# Reading a minibinder's interface with ribosomal protein S6

Our target is the 30S ribosomal protein S6 from Xanthomonadaceae: MANYQIALFTFTLSGDRSIGPTALTELWMRACGTSDVGVDRKESHREGRPVYTLYASRNLADLQGVETRLRTLLESAHLNASISPVYR

Our starting design is a helical minibinder of 65 residues: SKREIFRIMLKYLKRELKKMDPKSELGKRMLRIYLSAKKMYEKGIGGDDAMDWLVYKAKKIKELQ

The predicted pose of the binder on its target:
Amino acid sequence: MANYQIALFTFTLSGDRSIGPTALTELWMRACGTSDVGVDRKESHREGRPVYTLYASRNLADLQGVETRLRTLLESAHLNASISPVYR
Amino acid sequence: SKREIFRIMLKYLKRELKKMDPKSELGKRMLRIYLSAKKMYEKGIGGDDAMDWLVYKAKKIKELQ
Repeated sequence: MANYQIALFTFTLSGDRSIGPTALTELWMRACGTSDVGVDRKESHREGRPVYTLYASRNLADLQGVETRLRTLLESAHLNASISPVYR
Repeated sequence: SKREIFRIMLKYLKRELKKMDPKSELGKRMLRIYLSAKKMYEKGIGGDDAMDWLVYKAKKIKELQ
């Protein structure tokens, strides 16, 4: 991950659904409109759902539009996500 | 089998971890990945995409070296 990327959103998925790093990167690139992005997933020890984190440049424009496209793309992939913005 | 492949990946991660400075930020990140993967292996947890995420995260850390 590039040193200039920051976390913008986290999300979890309902049910037993998951998404792999390649598919998530492609989805996130589409939401952002750039390839300068990063993705991560953290596992849980206490039977919580994995938490996905989405990274992009701190200079990324139109974060509300990015979030709207992210929700639409996840829904189109049949992924029921609980999305939270990351405050800096 | 998937479990045997996972065990082989754990051995690889441990070997890469031993080459890294344990006090460095990248070394700490690799340790966290290794410990998480070891826990999943011990519990028999491998779920959808778990191996792909393990490989992805280890590759990213090596790219930052």

Every structure and outcome here is an in silico prediction, drawn from a model's view of the interface rather than from measurement.

Let's begin with the site. On the target, a loop made of S18, I19 and G20 leads into a helix carrying P21 and L24. Beside them lie the strand residues V39, D40, R41, K42 and Y52.

The binder meets this surface mainly with its third helix. Its D48 and D49 hydrogen-bond to the target's loop, its D52 and Y56 rest against the target's P21, and its W53 reaches across loop, helix and strands. Its K57 pairs with the target's D40, while M40, on its second helix, touches the target's E43.

We take one change at a time and compare each variant with the reference, meaning the best design so far.

## A binder loop away from the site

Once M20F is made, the binder is predicted to grip the target more tightly than the starting design does. Position 20 sits in a binder loop, where neither methionine nor phenylalanine keeps a lasting contact with the target, so the contacts don't explain the gain. Perhaps the stiffer aromatic side chain helps settle the binder's own fold. We carry M20F forward in the new reference.

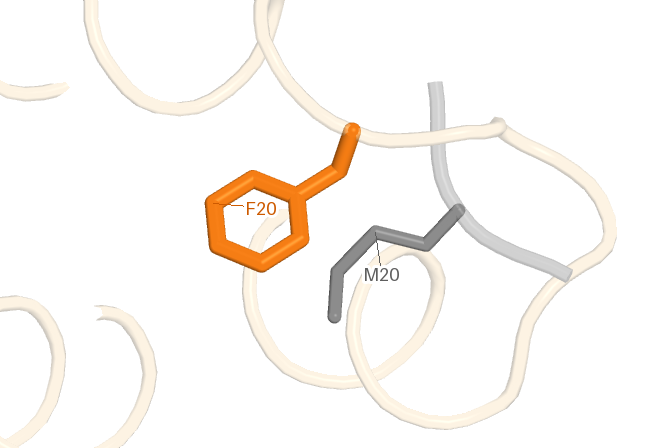
The binder's M20F change, with the old side chain in gray and the new in orange; target residues, blue in close-ups, are too distant to appear here. Only one of the repeated predictions is pictured each time, with dashes for its possible hydrogen bonds; the text follows the consensus of the predictions, so the two can differ.

## The third helix against the target's loop and strands

Consider D49E, on the binder's third helix. Relative to the reference, predicted affinity is about the same. The aspartate lies against the target's S18, I19 and G20, hydrogen-bonding to S18 and to the backbone of the other two. Glutamate keeps all of this except the bond to G20, which suggests that a carboxylate can serve this loop even on a longer arm. The reference keeps D49.

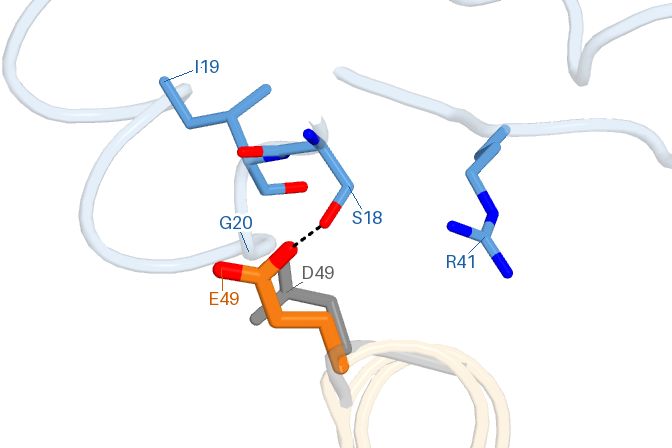
The binder's D49E change beside target residues S18, I19, G20 and R41.

According to the structural model, W53V sharply decreases binding. The binder's tryptophan hydrogen-bonds to the backbone of the target's I19 and presses against G20, P21, L24, V39, D40, R41 and Y52. With valine, the model finds no convincing way to seat the binder. A small branched side chain presumably cannot span that surface, and it has no hydrogen bond to donate.

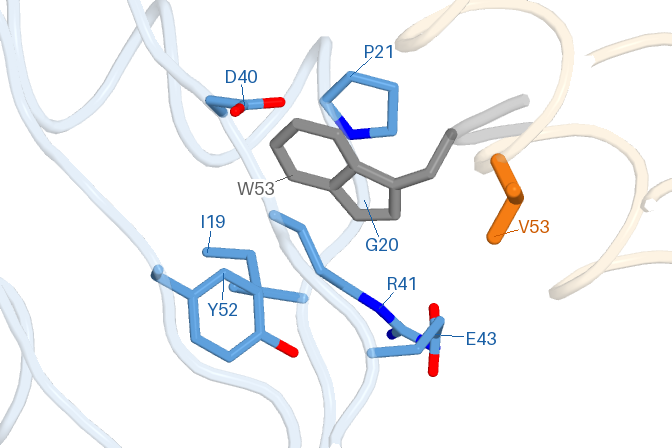
W53V laid onto the reference pose, with target residues including I19, P21, R41 and Y52.

The predicted effect of D49V on binding is severely detrimental. Valine replaces the binder's carboxylate with hydrocarbon, and no reliable bound arrangement emerges. The likely trouble is that the target's S18 and the neighboring loop backbone lose their hydrogen-bonding partner.

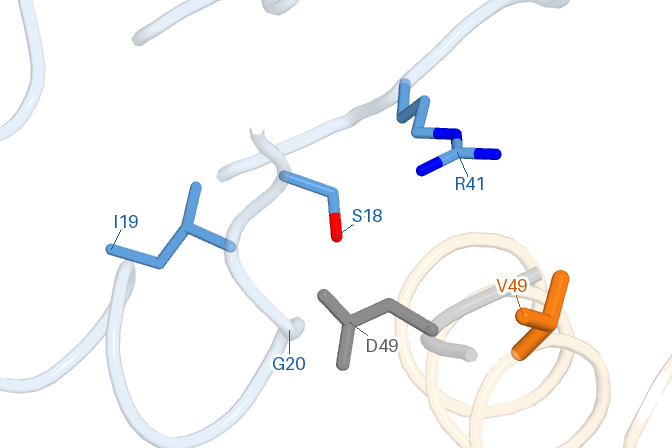
D49V laid onto the reference pose, near the target's S18, I19, G20 and R41.

Where does D49F stand? Its computed affinity is greatly diminished versus the reference. Phenylalanine offers much more packing surface than valine, yet the binder again cannot be placed with confidence. Extra hydrophobic area seems no substitute for the aspartate's hydrogen bonds to the target's loop.

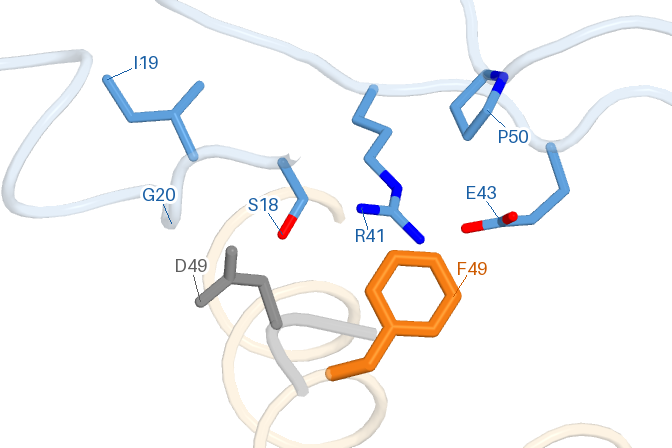
D49F laid onto the reference pose, with the target's S18, I19, G20, R41, E43 and P50.

The thing to know about K57R is that it weakens the modelled interaction. Farther along the third helix, the binder's lysine forms a salt bridge with the target's D40 and a hydrogen bond to the backbone of R41. Arginine keeps the salt bridge but loses that bond, and a new one from the backbone of the binder's D48 to the target's R41 doesn't make up the difference. Charge alone appears insufficient, and lysine's compact tip may fit both partners better.

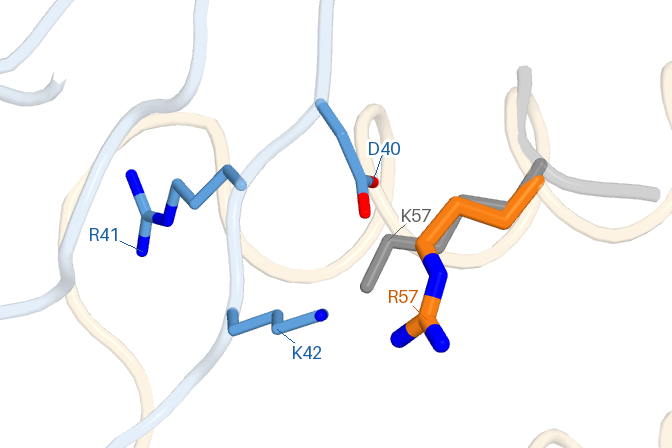
The binder's K57R change beside target residues D40, R41 and K42.

Once D52G is made, we expect the binder to hold the target about as tightly as the reference does. The aspartate, also on the third helix, leans on the target's P21, whereas glycine only grazes it. We can infer that this bit of packing contributes little. The reference keeps D52.

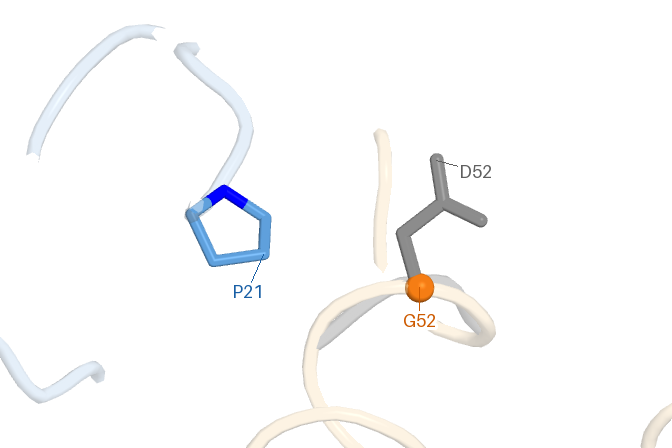
The binder's D52G change next to the target's P21.

Now consider W53E. Relative to the reference, predicted affinity is much lower. The tryptophan's broad contact, from the target's loop across to Y52, gives way to a complex the model cannot settle. Glutamate probably fits poorly because it brings a charge, and no flat ring, to a patch that includes the target's nonpolar P21, L24 and V39.

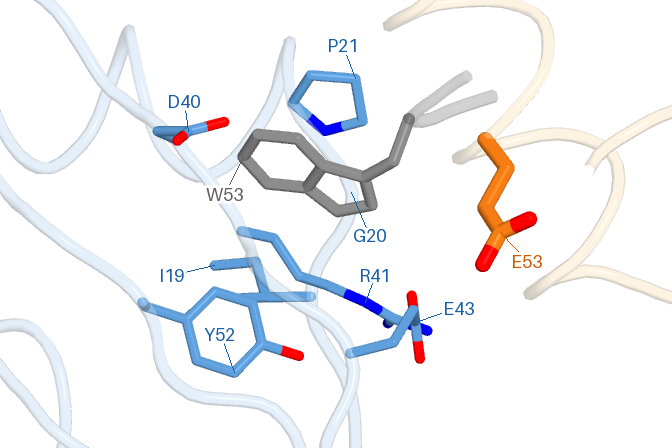
W53E laid onto the reference pose, with target residues including G20, P21, D40 and Y52.

According to the model, D49Y greatly decreases binding. Where aspartate ties the binder to the target's loop, tyrosine yields no trustworthy placement. Its hydroxyl can form hydrogen bonds, but it is uncharged and sits at the far end of a bulky ring, so it probably cannot stand in for the carboxylate.

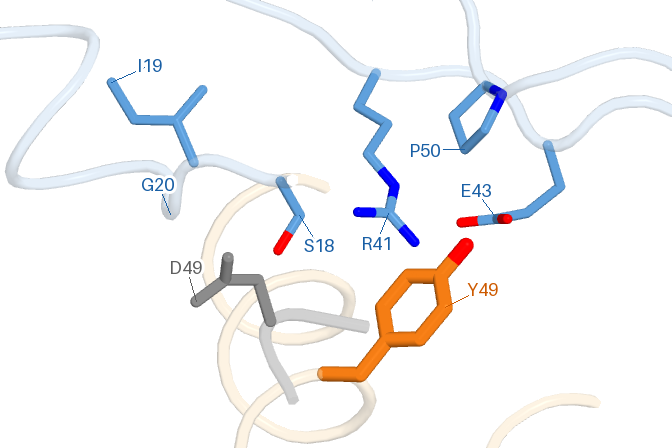
D49Y laid onto the reference pose, with the target's S18, I19, G20, R41, E43 and P50.

The computed effect of W53S on binding is strongly unfavorable. The binder's position on the target becomes uncertain. Serine can donate a hydrogen bond, as tryptophan does to the backbone of the target's I19, but it is probably too short to reach, and it supplies almost none of the ring's surface.

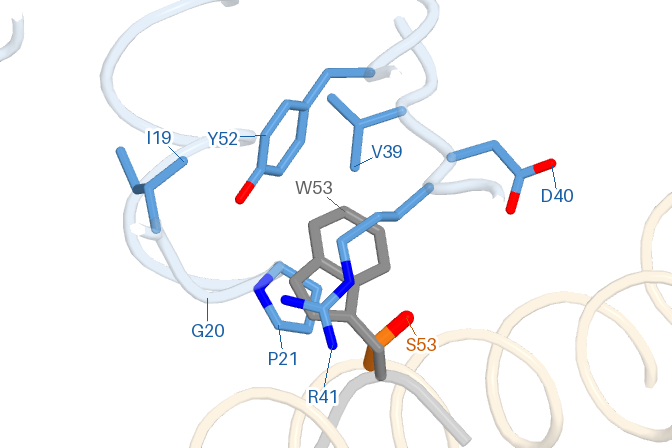
The binder's W53S change amid target residues including I19, P21, V39 and Y52.

## The first helix and the contact with the target's D40

As for I5R, predicted affinity improves over the reference. This position is on the binder's first helix, and neither isoleucine nor arginine holds a steady contact with the target. Any benefit is presumably indirect, perhaps because a charged side chain suits this part of the binder better. I5R joins M20F in the reference.

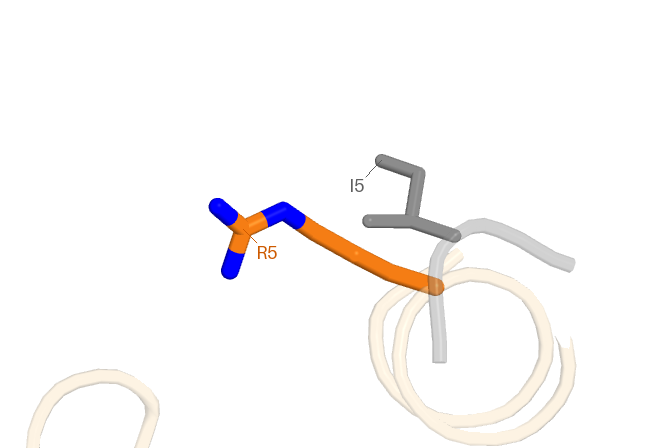
The binder's I5R change, with no target residue near enough to be drawn.

The thing to know about K57I is that it weakens the predicted interaction. Isoleucine loses both the salt bridge to the target's D40 and the hydrogen bond to the R41 backbone. The binder also shifts, so that its R32 pairs with the target's D40 and lies against K42, while its S36 hydrogen-bonds to the target's R41. The target's acid finds another positive partner, then, but the new arrangement apparently doesn't repay the loss of lysine.

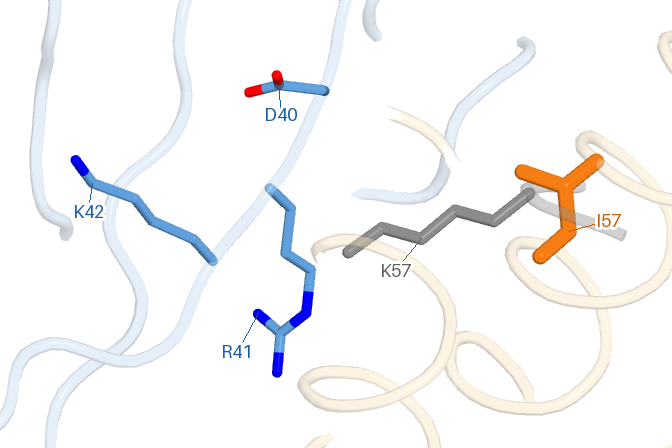
The binder's K57I change beside target residues D40, R41 and K42.

Once M9K is made, the binder is expected to grip more tightly than the reference does. We are on its first helix again, about a turn from position 5, and neither the old nor the new side chain engages the target in a lasting way. Here too a hydrophobic residue becomes a positive one, though the contacts give no reason why that helps. The reference now carries M20F, I5R and M9K.

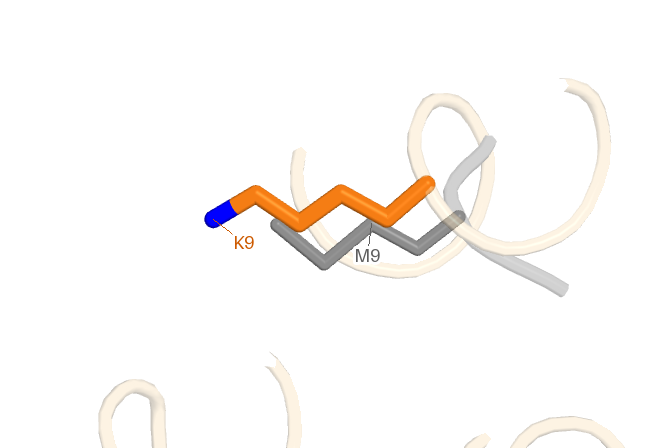
The binder's M9K change, with no target residue close enough to appear.

## The third helix around the target's P21 and R41

Consider W53I. Against the updated reference, modelled affinity drops steeply. Isoleucine is hydrophobic, yet it gives no dependable bound structure. That suggests greasiness is only part of what the binder's tryptophan offers: its wide ring covers the target from P21 to Y52, and its ring NH can bond to the I19 backbone.

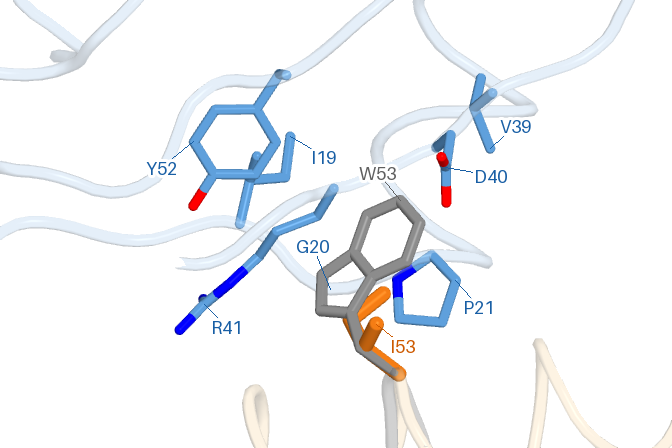
W53I laid onto the reference pose, with target residues including I19, P21, V39 and Y52.

According to the structural model, D52Y decreases binding by a wide margin. The binder's tyrosine rests on the target's P21 just as the aspartate does, so the contacts alone don't account for this. Since glycine is tolerated here, added bulk is a more plausible cause than lost charge.

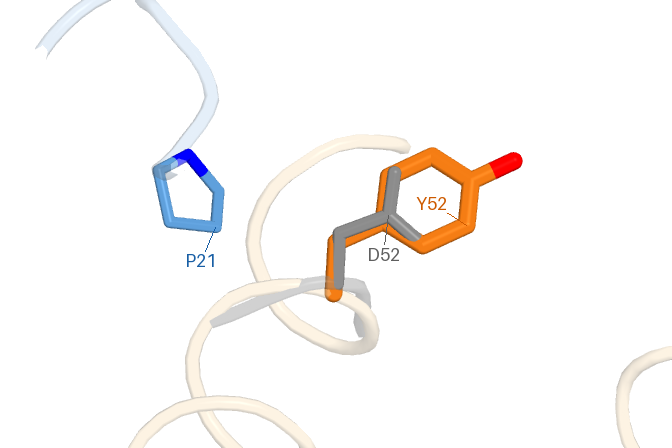
The binder's D52Y change next to the target's P21.

The predicted effect of A50L on binding is about neutral. Alanine on the binder's third helix just brushes the target's R41, and the longer leucine packs against it. More contact need not bring more predicted affinity, perhaps because leaning on a flexible arginine gains little. The reference keeps A50.

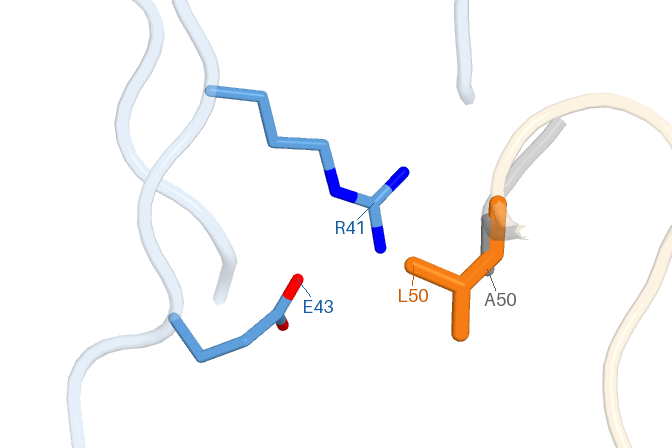
The binder's A50L change beside target residues R41 and E43.

Where does W53E stand on the present reference? Its computed affinity is again greatly diminished. The tryptophan's packing and hydrogen bond are given up, and the model cannot confidently seat the binder. The added I5R and M9K evidently don't compensate for the missing ring.

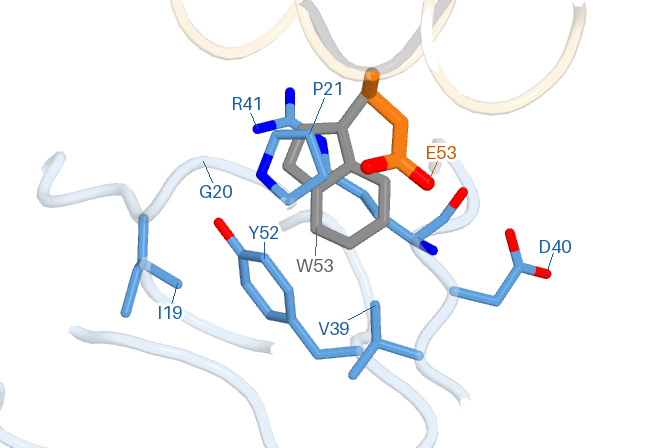
W53E laid onto the reference pose, with target residues including P21, V39, D40 and R41.

The thing to know about D52E is that it greatly weakens the predicted interaction. Glutamate keeps the charge and still lies against the target's P21, so the contacts offer no explanation. Taken with glycine and tyrosine, it suggests that this binder position has trouble with side chains larger than aspartate, even by one carbon.

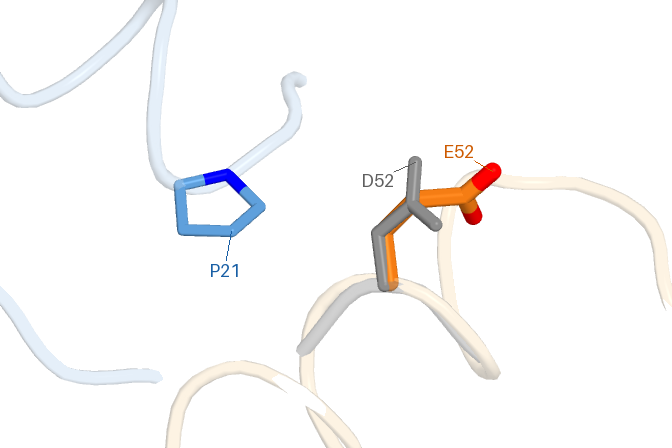
The binder's D52E change next to the target's P21.

## The interface as a whole

The best design overall carries I5R, M9K and M20F: SKRERFRIKLKYLKRELKKFDPKSELGKRMLRIYLSAKKMYEKGIGGDDAMDWLVYKAKKIKELQ

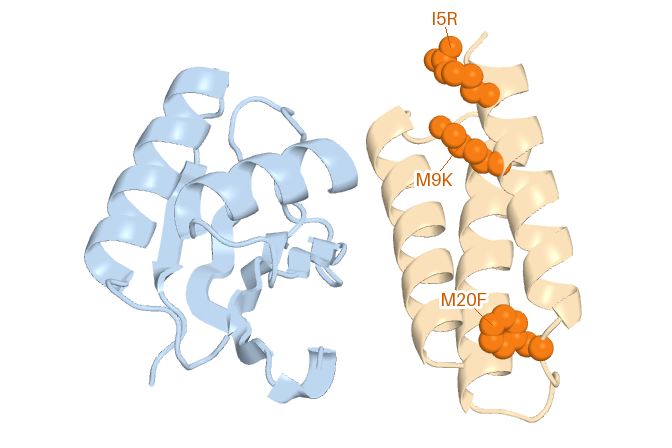
The whole final complex, with the target in pale blue, the binder in pale orange and the side chains that differ from the start as orange spheres.

This design is predicted to bind far better than the start, and its interface is modelled with confidence. Yet none of its changes makes a steady contact with the target. The predictions favor positive residues at binder positions 5 and 9 and phenylalanine at 20, for reasons that are probably indirect.

So what does this target want? The predictions favor a helix presenting D49, D52, W53, Y56 and K57. At 53 they favor tryptophan, which spans the target's loop, helix and strands, over smaller aliphatic, polar or acidic residues. At 49 they favor a carboxylate, aspartate or glutamate, to hydrogen-bond with the target's S18, and they argue strongly against valine or an aromatic ring.

At 57 they favor lysine, which reaches both the target's D40 and the R41 backbone, over arginine or isoleucine. The binder's Y56 covers the target's P21 and V39, though no variant tests it. And at binder position 52, beside that same proline, the predictions favor staying small, with aspartate or glycine, and avoiding the longer glutamate and the bulkier tyrosine.